Engineer: The target is an RNA polymerase sigma factor from Eubacteriales: MLVLYMSFIDDEIHRRLFEEIYITYRKQMFLVARAVLSNDSDAEDAVHDVFLKIAKSQMQKIGSIQEAADVRSYLLKATKHQAIDHLRKQQRQRTVMNAEREDALKSIVELSDDQIVDMISNGMAYDRILQVIASLDDIYRDALYAHFVLELSIPETASLLNCKTATAKQRLVRGKKLLQKQLLEEEKI

The starting minibinder is: MTLYEQLAELARRYGPRLRSPEEAERALAELPPEAQALVRAVRDRNGYTLLEAFNAIFAFFFGFAPR

Computed backbone of the complex, before any changes:
Amino acid sequence: MLVLYMSFIDDEIHRRLFEEIYITYRKQMFLVARAVLSNDSDAEDAVHDVFLKIAKSQMQKIGSIQEAADVRSYLLKATKHQAIDHLRKQQRQRTVMNAEREDALKSIVELSDDQIVDMISNGMAYDRILQVIASLDDIYRDALYAHFVLELSIPETASLLNCKTATAKQRLVRGKKLLQKQLLEEEKI
Amino acid sequence: MTLYEQLAELARRYGPRLRSPEEAERALAELPPEAQALVRAVRDRNGYTLLEAFNAIFAFFFGFAPR
Repeated sequence: MLVLYMSFIDDEIHRRLFEEIYITYRKQMFLVARAVLSNDSDAEDAVHDVFLKIAKSQMQKIGSIQEAADVRSYLLKATKHQAIDHLRKQQRQRTVMNAEREDALKSIVELSDDQIVDMISNGMAYDRILQVIASLDDIYRDALYAHFVLELSIPETASLLNCKTATAKQRLVRGKKLLQKQLLEEEKI
Repeated sequence: MTLYEQLAELARRYGPRLRSPEEAERALAELPPEAQALVRAVRDRNGYTLLEAFNAIFAFFFGFAPR
């Protein structure tokens, strides 16, 4: 696996950096993915997709990050997002049961205290995202919070917001673009 | 009464935060079935306790500004 990823990286300095990142963070990334996904195989696929994306297109961005804690936060956030995308794709294909999510949480509880603290540290980066959402106009802020923070479906989001489903979807599309724009401007990555 | 109104009224009575699991169970019992189902959906999809689910929902109504 490591040799495969490094084959996409032309620069020797970036290959050494990628190897260091892989060795240092692979296990933590797996544990984050496993917290979302119901089995080891799906969690490994999510981690694989993150490393593949990094190797193909993101080594310049990673190499520009000065602090190790910021590199770690970037990797764990990317892994969580990839795992959520995998979970949502599975839900379209079949029903995902609450028991499977509870089993994933049980696997997190079996982790060392250091690994649990590391996963809680993602909440600090998450607080930054919540601050940016809070800065948006109310109609986008409320839609984003309901759908992405509370994990409500679009119909449930519309019900909570007392609006039509189409209106909630339009607010989410626009709100997501505004959130991404604001995050990129503040991160300067 | 809409789902928004049901949850907003509960938030005004109990807010800005519930303090105990027992208070959360009382709050849940006061809601109509549709609102109970939404609170349980937030709990289950996020891996929250019931207390955490209510307090996440209450942040919606009291403003979730950084503090």

Analyst: Every structure and binding outcome here is a computer prediction, not a measurement.

Engineer: What happens with methionine in place of the binder's Val42, which rests against target Leu150 and Leu152?

Analyst: The substitution is predicted to weaken binding sharply, and the starting sequence remains the working design. No reliable complex emerges. Methionine is also hydrophobic, so the likely trouble is shape: its longer chain may not fit where compact valine meets the leucines.

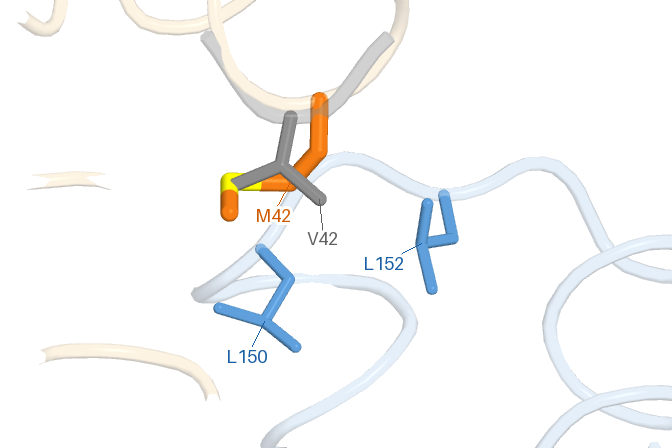
Methionine in place of Val42 on the earlier pose, with the old side chain gray, the new one orange, and target Leu150 and Leu152 blue. Dashes in these pictures mark polar contacts in a single prediction; only those that persist from model to model count as bonds in the text.

Engineer: And aspartate in place of Glu9, a binder residue with no lasting contact with the target?

Analyst: Predicted binding is about the same, so it is not kept. The binder shifts, but aspartate makes no regular contact either. Shortening an acidic side chain outside the interface probably matters little.

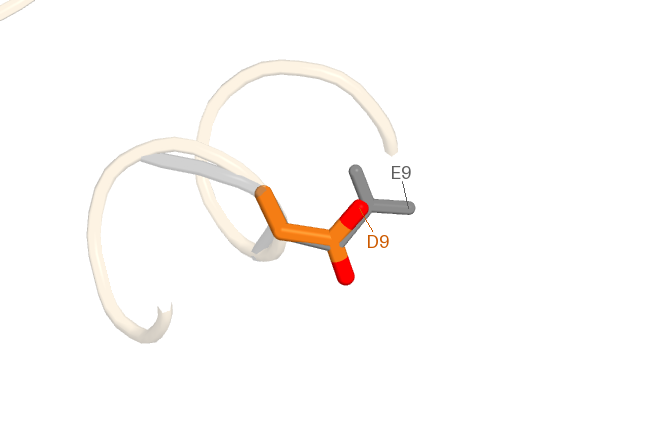
Aspartate in place of Glu9, with no target residue near enough to draw.

Engineer: Suppose the binder has methionine in place of both Leu3 and Tyr4, and phenylalanine in place of Val42. The originals touch target Ser159, Leu160, and the Leu150 and Leu152 pair, respectively.

Analyst: That combination is predicted to weaken binding greatly and is dropped. The binder has no dependable placement. Crowding at position 42 could again be responsible, but the methionines may contribute.

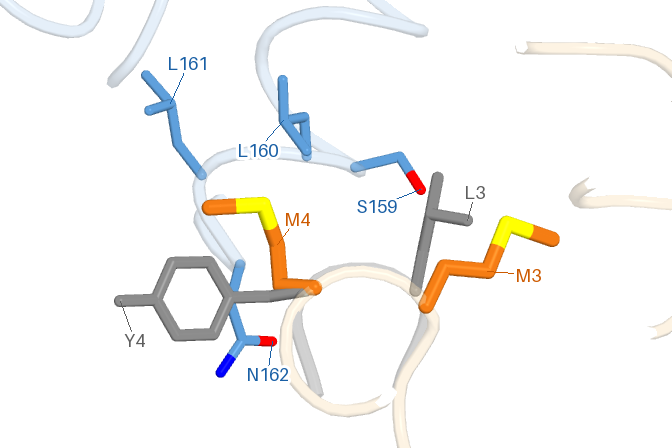
Methionine in place of Leu3 and Tyr4 on the earlier pose, beside target Ser159, Leu160, Leu161 and Asn162.

Engineer: What about aspartate in place of Phe61, in the binder's fourth helix? The ring only grazes target Leu160.

Analyst: Predicted binding hardly moves, and the working design stands. The binder resettles, with the aspartate holding no contact. If a charge can replace the ring so easily, that ring probably contributes little.

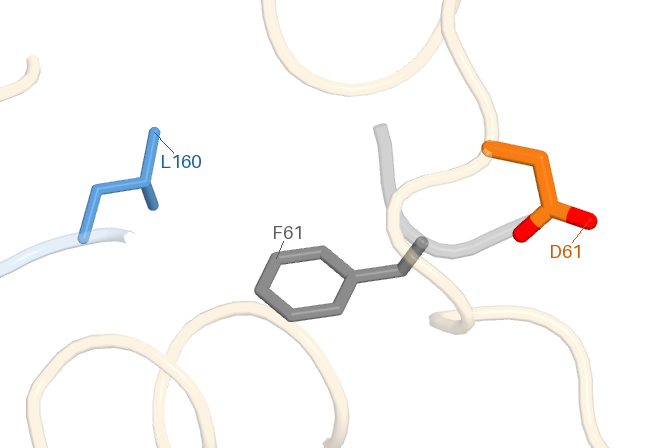
Aspartate in place of Phe61, near target Leu160.

Engineer: Take tryptophan in place of both Val42 and Phe64, with methionine in place of Ala56. Val42 meets the target leucines, Ala56's backbone hydrogen-bonds to target Tyr145, and Phe64 lies against target Ala134, Arg141 and Tyr145.

Analyst: This variant is predicted to weaken binding severely and is set aside. It yields no trustworthy arrangement. Each substitution adds bulk at a contact, so none can be singled out, though it fits the idea of limited room at position 42.

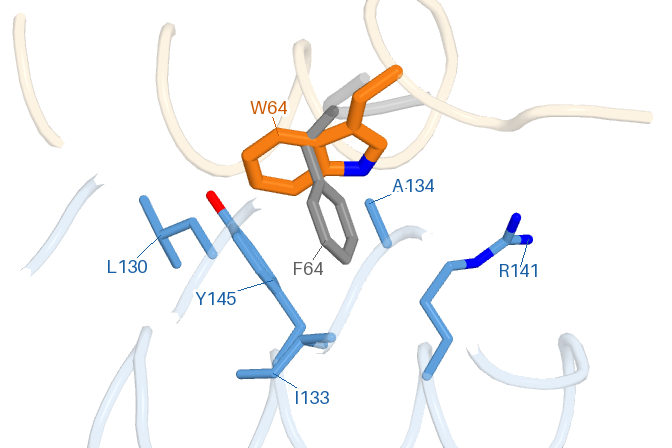
Tryptophan in place of Phe64 on the earlier pose, with target Leu130, Ile133, Ala134, Arg141 and Tyr145.

Engineer: In the binder's tail, how about arginine in place of Phe64, asparagine in place of Ala65 and glutamate in place of Pro66? Phe64 has the contacts just described, Ala65 has no regular partner, and Pro66 brushes target Gln131.

Analyst: Binding is predicted to stay roughly level, so nothing is carried forward. None of the new residues holds onto the target. The binder moves, its Leu3 gaining target Leu160 and its Phe60 losing target Leu161. The contacts don't really explain why giving up Phe64 costs so little.

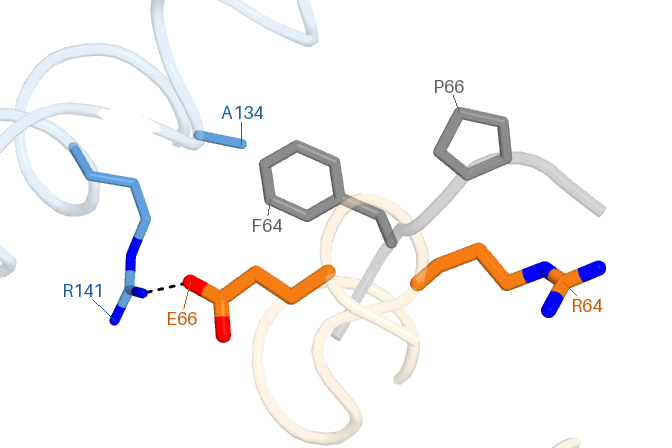
Arginine in place of Phe64 and glutamate in place of Pro66, with target Ala134 and Arg141.

Engineer: Consider phenylalanine in place of Leu3, and leucine in place of both Arg45 and Phe61. Leu3 touches target Ser159 and Phe61 skims target Leu160. Arg45 lies along target Glu151, hydrogen-bonds to its backbone and forms a salt bridge with target Glu156.

Analyst: Together they are predicted to weaken binding drastically, and are discarded. No credible complex forms in the model. Leucine can supply neither arginine's charge nor its side-chain hydrogen bond, making position 45 a suspect, though it is not isolated.

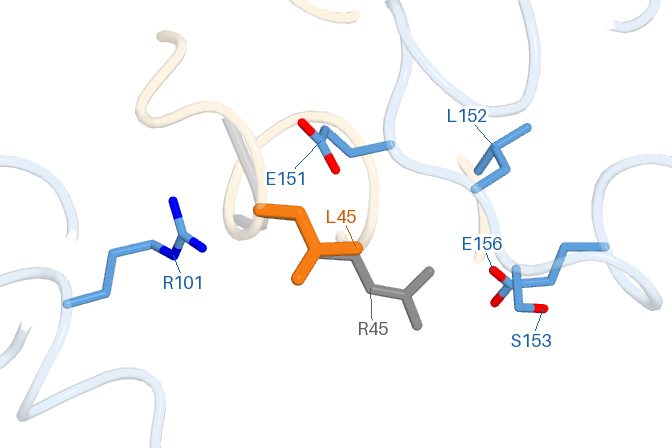
Leucine in place of Arg45 on the earlier pose, with target Arg101, Glu151, Leu152, Ser153 and Glu156.

Engineer: What does leucine in place of Phe60 do? That ring, in the binder's fourth helix, sits against target Asp142, Tyr145, Leu160 and Leu161.

Analyst: It is predicted to strengthen binding greatly, and this variant becomes the working design. Leucine keeps Asp142, Tyr145 and Leu160 but lets go of Leu161, while binder Leu3 now reaches target Leu160. A smaller hydrophobic side chain plausibly lets the surfaces nest better, so fit may matter more than how much a residue touches.

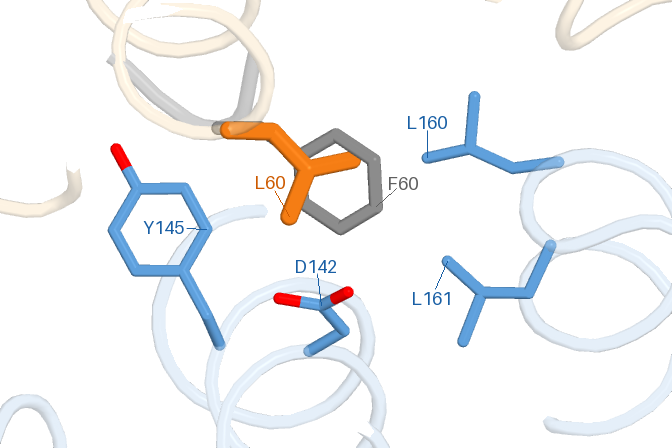
Leucine in place of Phe60, among target Asp142, Tyr145, Leu160 and Leu161.

Engineer: And lysine in place of Arg45, leucine in place of Thr49 and glutamate in place of Pro66? Of these binder residues, only Arg45 engages the target consistently, at Glu151 and Glu156.

Analyst: Predicted binding weakens a great deal, so the working design is unchanged. Lysine retains the salt bridge and still lies along Glu151, but the backbone hydrogen bond disappears. The other new residues find no partner, and as the binder shifts, its Tyr4 loses target Leu160. Charge alone may not replace arginine's broad hydrogen-bonding group, although the accompanying substitutions cloud that inference.

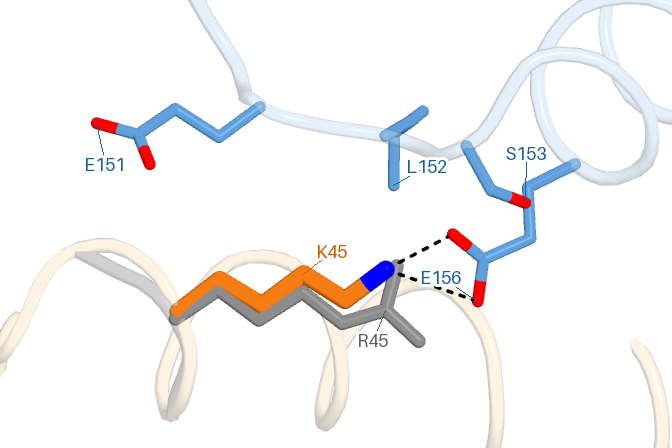
Lysine in place of Arg45, with target Glu151, Leu152, Ser153 and Glu156.

Engineer: How about aspartate in place of Ala37, valine in place of Leu38 and phenylalanine in place of Leu60? Ala37 has no stable contact, Leu38 touches target Leu152 and Leu160, and Leu60 meets target Asp142, Tyr145 and Leu160.

Analyst: The set is predicted to weaken binding heavily and is not adopted. The binder's position becomes uncertain. Restoring phenylalanine undoes a large predicted gain, and the shorter valine may also fall short of the target leucines.

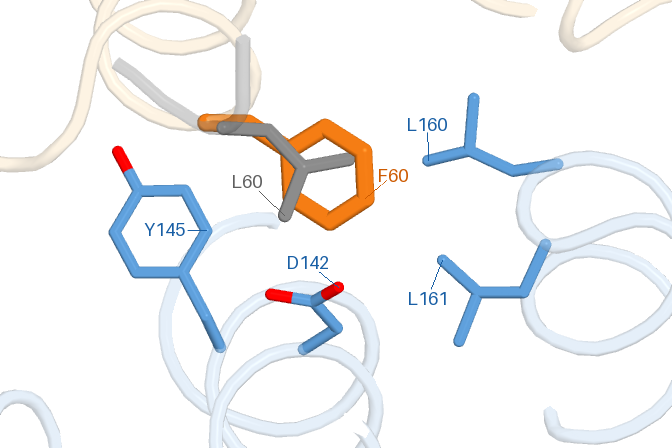
Phenylalanine in place of Leu60 on the earlier pose, with target Asp142, Tyr145, Leu160 and Leu161.

Engineer: Suppose the binder takes arginine in place of Tyr4, tryptophan in place of Phe61 and threonine in place of Arg67. Tyr4 currently touches target Leu160 and Asn162, while the others have no persistent contact.

Analyst: This is predicted to strengthen binding, and all three substitutions enter the working design. Arg4 hydrogen-bonds to the backbone of target Leu160 and lies against Leu161 and Asn162, whereas Trp61 and Thr67 stay unengaged. The binder adjusts, bringing its Leu38 to target Glu156 and its Phe64 to target Leu130. Arginine suits the exposed backbone carbonyls typical of a helix end, which may explain the gain, but its share is not isolated.

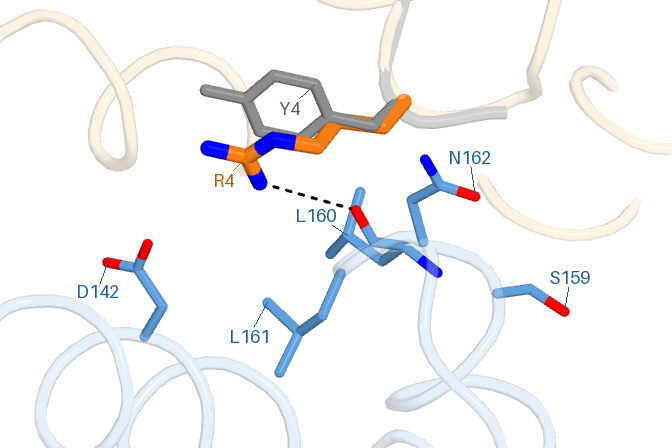
Arginine in place of Tyr4, with target Asp142, Ser159, Leu160, Leu161 and Asn162.

Engineer: What of valine in place of the binder's Asn46, which hydrogen-bonds to the backbone of target Leu150 and touches Glu151?

Analyst: Binding is predicted to weaken, so asparagine stays. Valine touches both residues but cannot make that bond. The binder also moves, its Leu3 losing target Leu160 and its Leu38 losing target Glu156. The asparagine amide probably helps hold the whole binder in register.

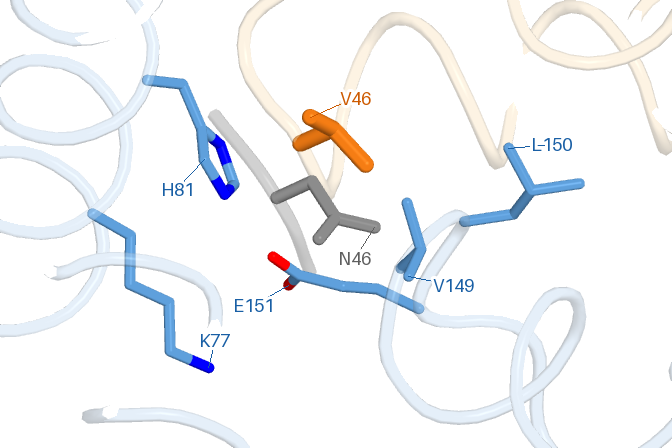
Valine in place of Asn46, with target Lys77, His81, Val149, Leu150 and Glu151.

Engineer: And methionine in place of Arg45 alone, at the binder's link to target Glu151 and Glu156?

Analyst: By itself, it is predicted to weaken binding sharply, and Arg45 is retained. The model finds no convincing complex. Methionine is long and flexible too, so the missing charge and hydrogen bonding are the likely cause, consistent with the leucine and lysine variants.

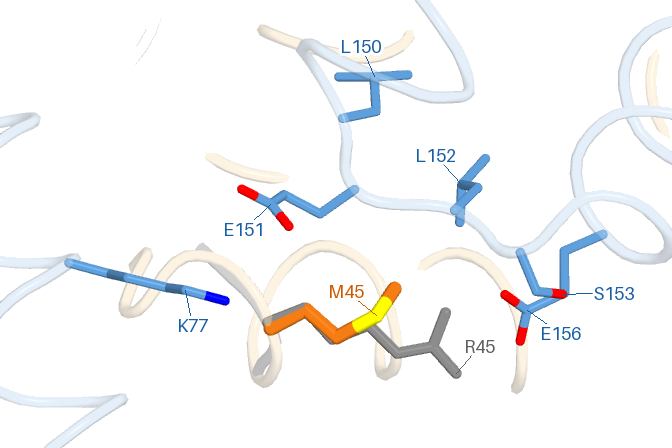
Methionine in place of Arg45 on the earlier pose, near target Leu150, Glu151, Leu152 and Glu156.

Engineer: Take arginine in place of Ala41, aspartate in place of Asn46 and histidine in place of Phe64. Ala41 lightly contacts target Leu152 and Glu156, Asn46 bonds to the target's Leu150 backbone, and Phe64 now covers target Leu130, Ile133, Ala134, Arg141 and Tyr145.

Analyst: The variant is predicted to weaken binding substantially and is dropped, with no reliable binding position. Aspartate lacks asparagine's hydrogen-bond donor and brings negative charge near target Glu151. Arginine could also crowd the interface, and histidine is less hydrophobic than phenylalanine, so the cause remains open.

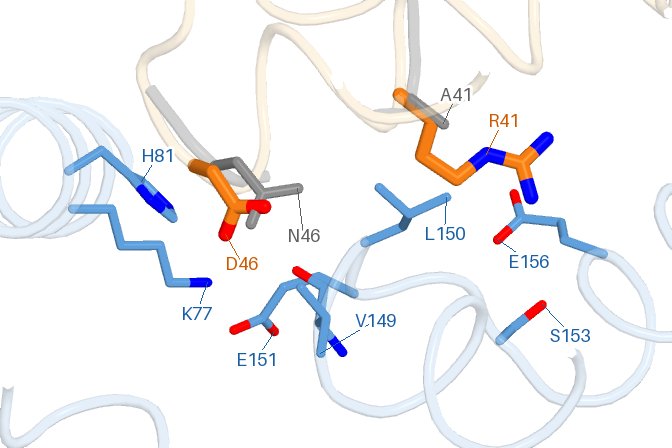
Aspartate in place of Asn46 and arginine in place of Ala41 on the earlier pose, near target Leu150, Glu151 and Glu156.

Engineer: What about isoleucine in place of Leu38, and arginine in place of both Phe64 and Pro66? Leu38 touches target Leu152, Glu156 and Leu160, Phe64 covers that same patch, and Pro66 rests on target Asp127.

Analyst: These are predicted to weaken binding and are left out. Ile38 keeps Leu152 and Glu156 but loses Leu160. Arg64 touches only Tyr145, hydrogen-bonding to it, and Arg66 has no regular partner. In the shifted complex, binder Ala59 gains target Tyr145, while Arg4 loses its hydrogen bond. Reduced hydrophobic contact may contribute, but an earlier variant tolerates Arg64, so it cannot simply take the blame.

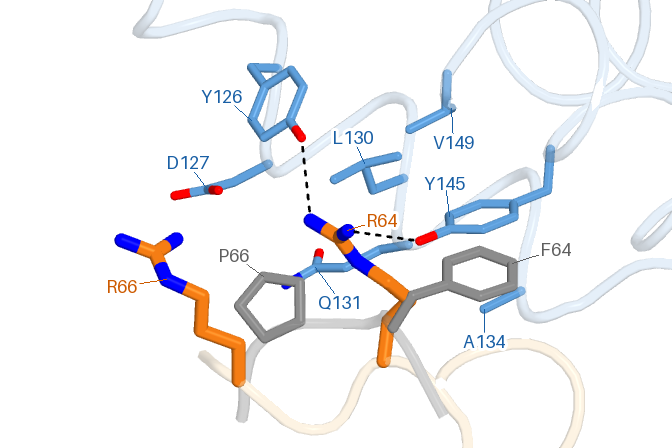
Arginine in place of Phe64 and Pro66, near target Asp127, Leu130, Ala134 and Tyr145.

Engineer: Which design comes out best overall?

Analyst: The one carrying Arg4, Leu60, Trp61 and Thr67. It is predicted to bind far more strongly than the start, with a confidently modelled interface: MTLREQLAELARRYGPRLRSPEEAERALAELPPEAQALVRAVRDRNGYTLLEAFNAIFALWFGFAPT

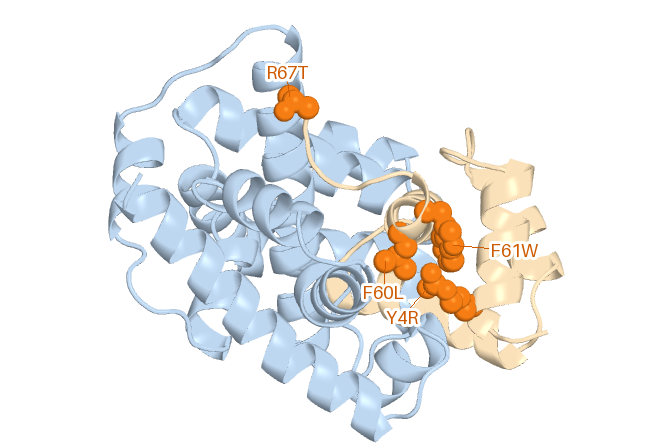
The final complex, with the target pale blue, the binder pale orange and side chains differing from the start as orange spheres.

Engineer: So what does this target want from a binder?

Analyst: The predictions favor closely fitted hydrophobic side chains beside specific polar anchors. The binder needs compact valine at 42 against target Leu150 and Leu152, and leucine at 60 against Asp142, Tyr145 and Leu160. Arg45 serves the target's Glu151 backbone and Glu156 charge, while Asn46 bonds to its Leu150 backbone.

With less certainty, they favor binder leucines at 3 and 38 against target Leu160, arginine at 4 for that residue's backbone, and phenylalanine at 64 over the patch around Ala134. Binder Ala56 adds a backbone bond to target Tyr145, while positions 9 and 61 appear tolerant. The predictions argue against extra bulk at 42, phenylalanine at 60, and substitutions that give up the hydrogen bonds at 45 or 46.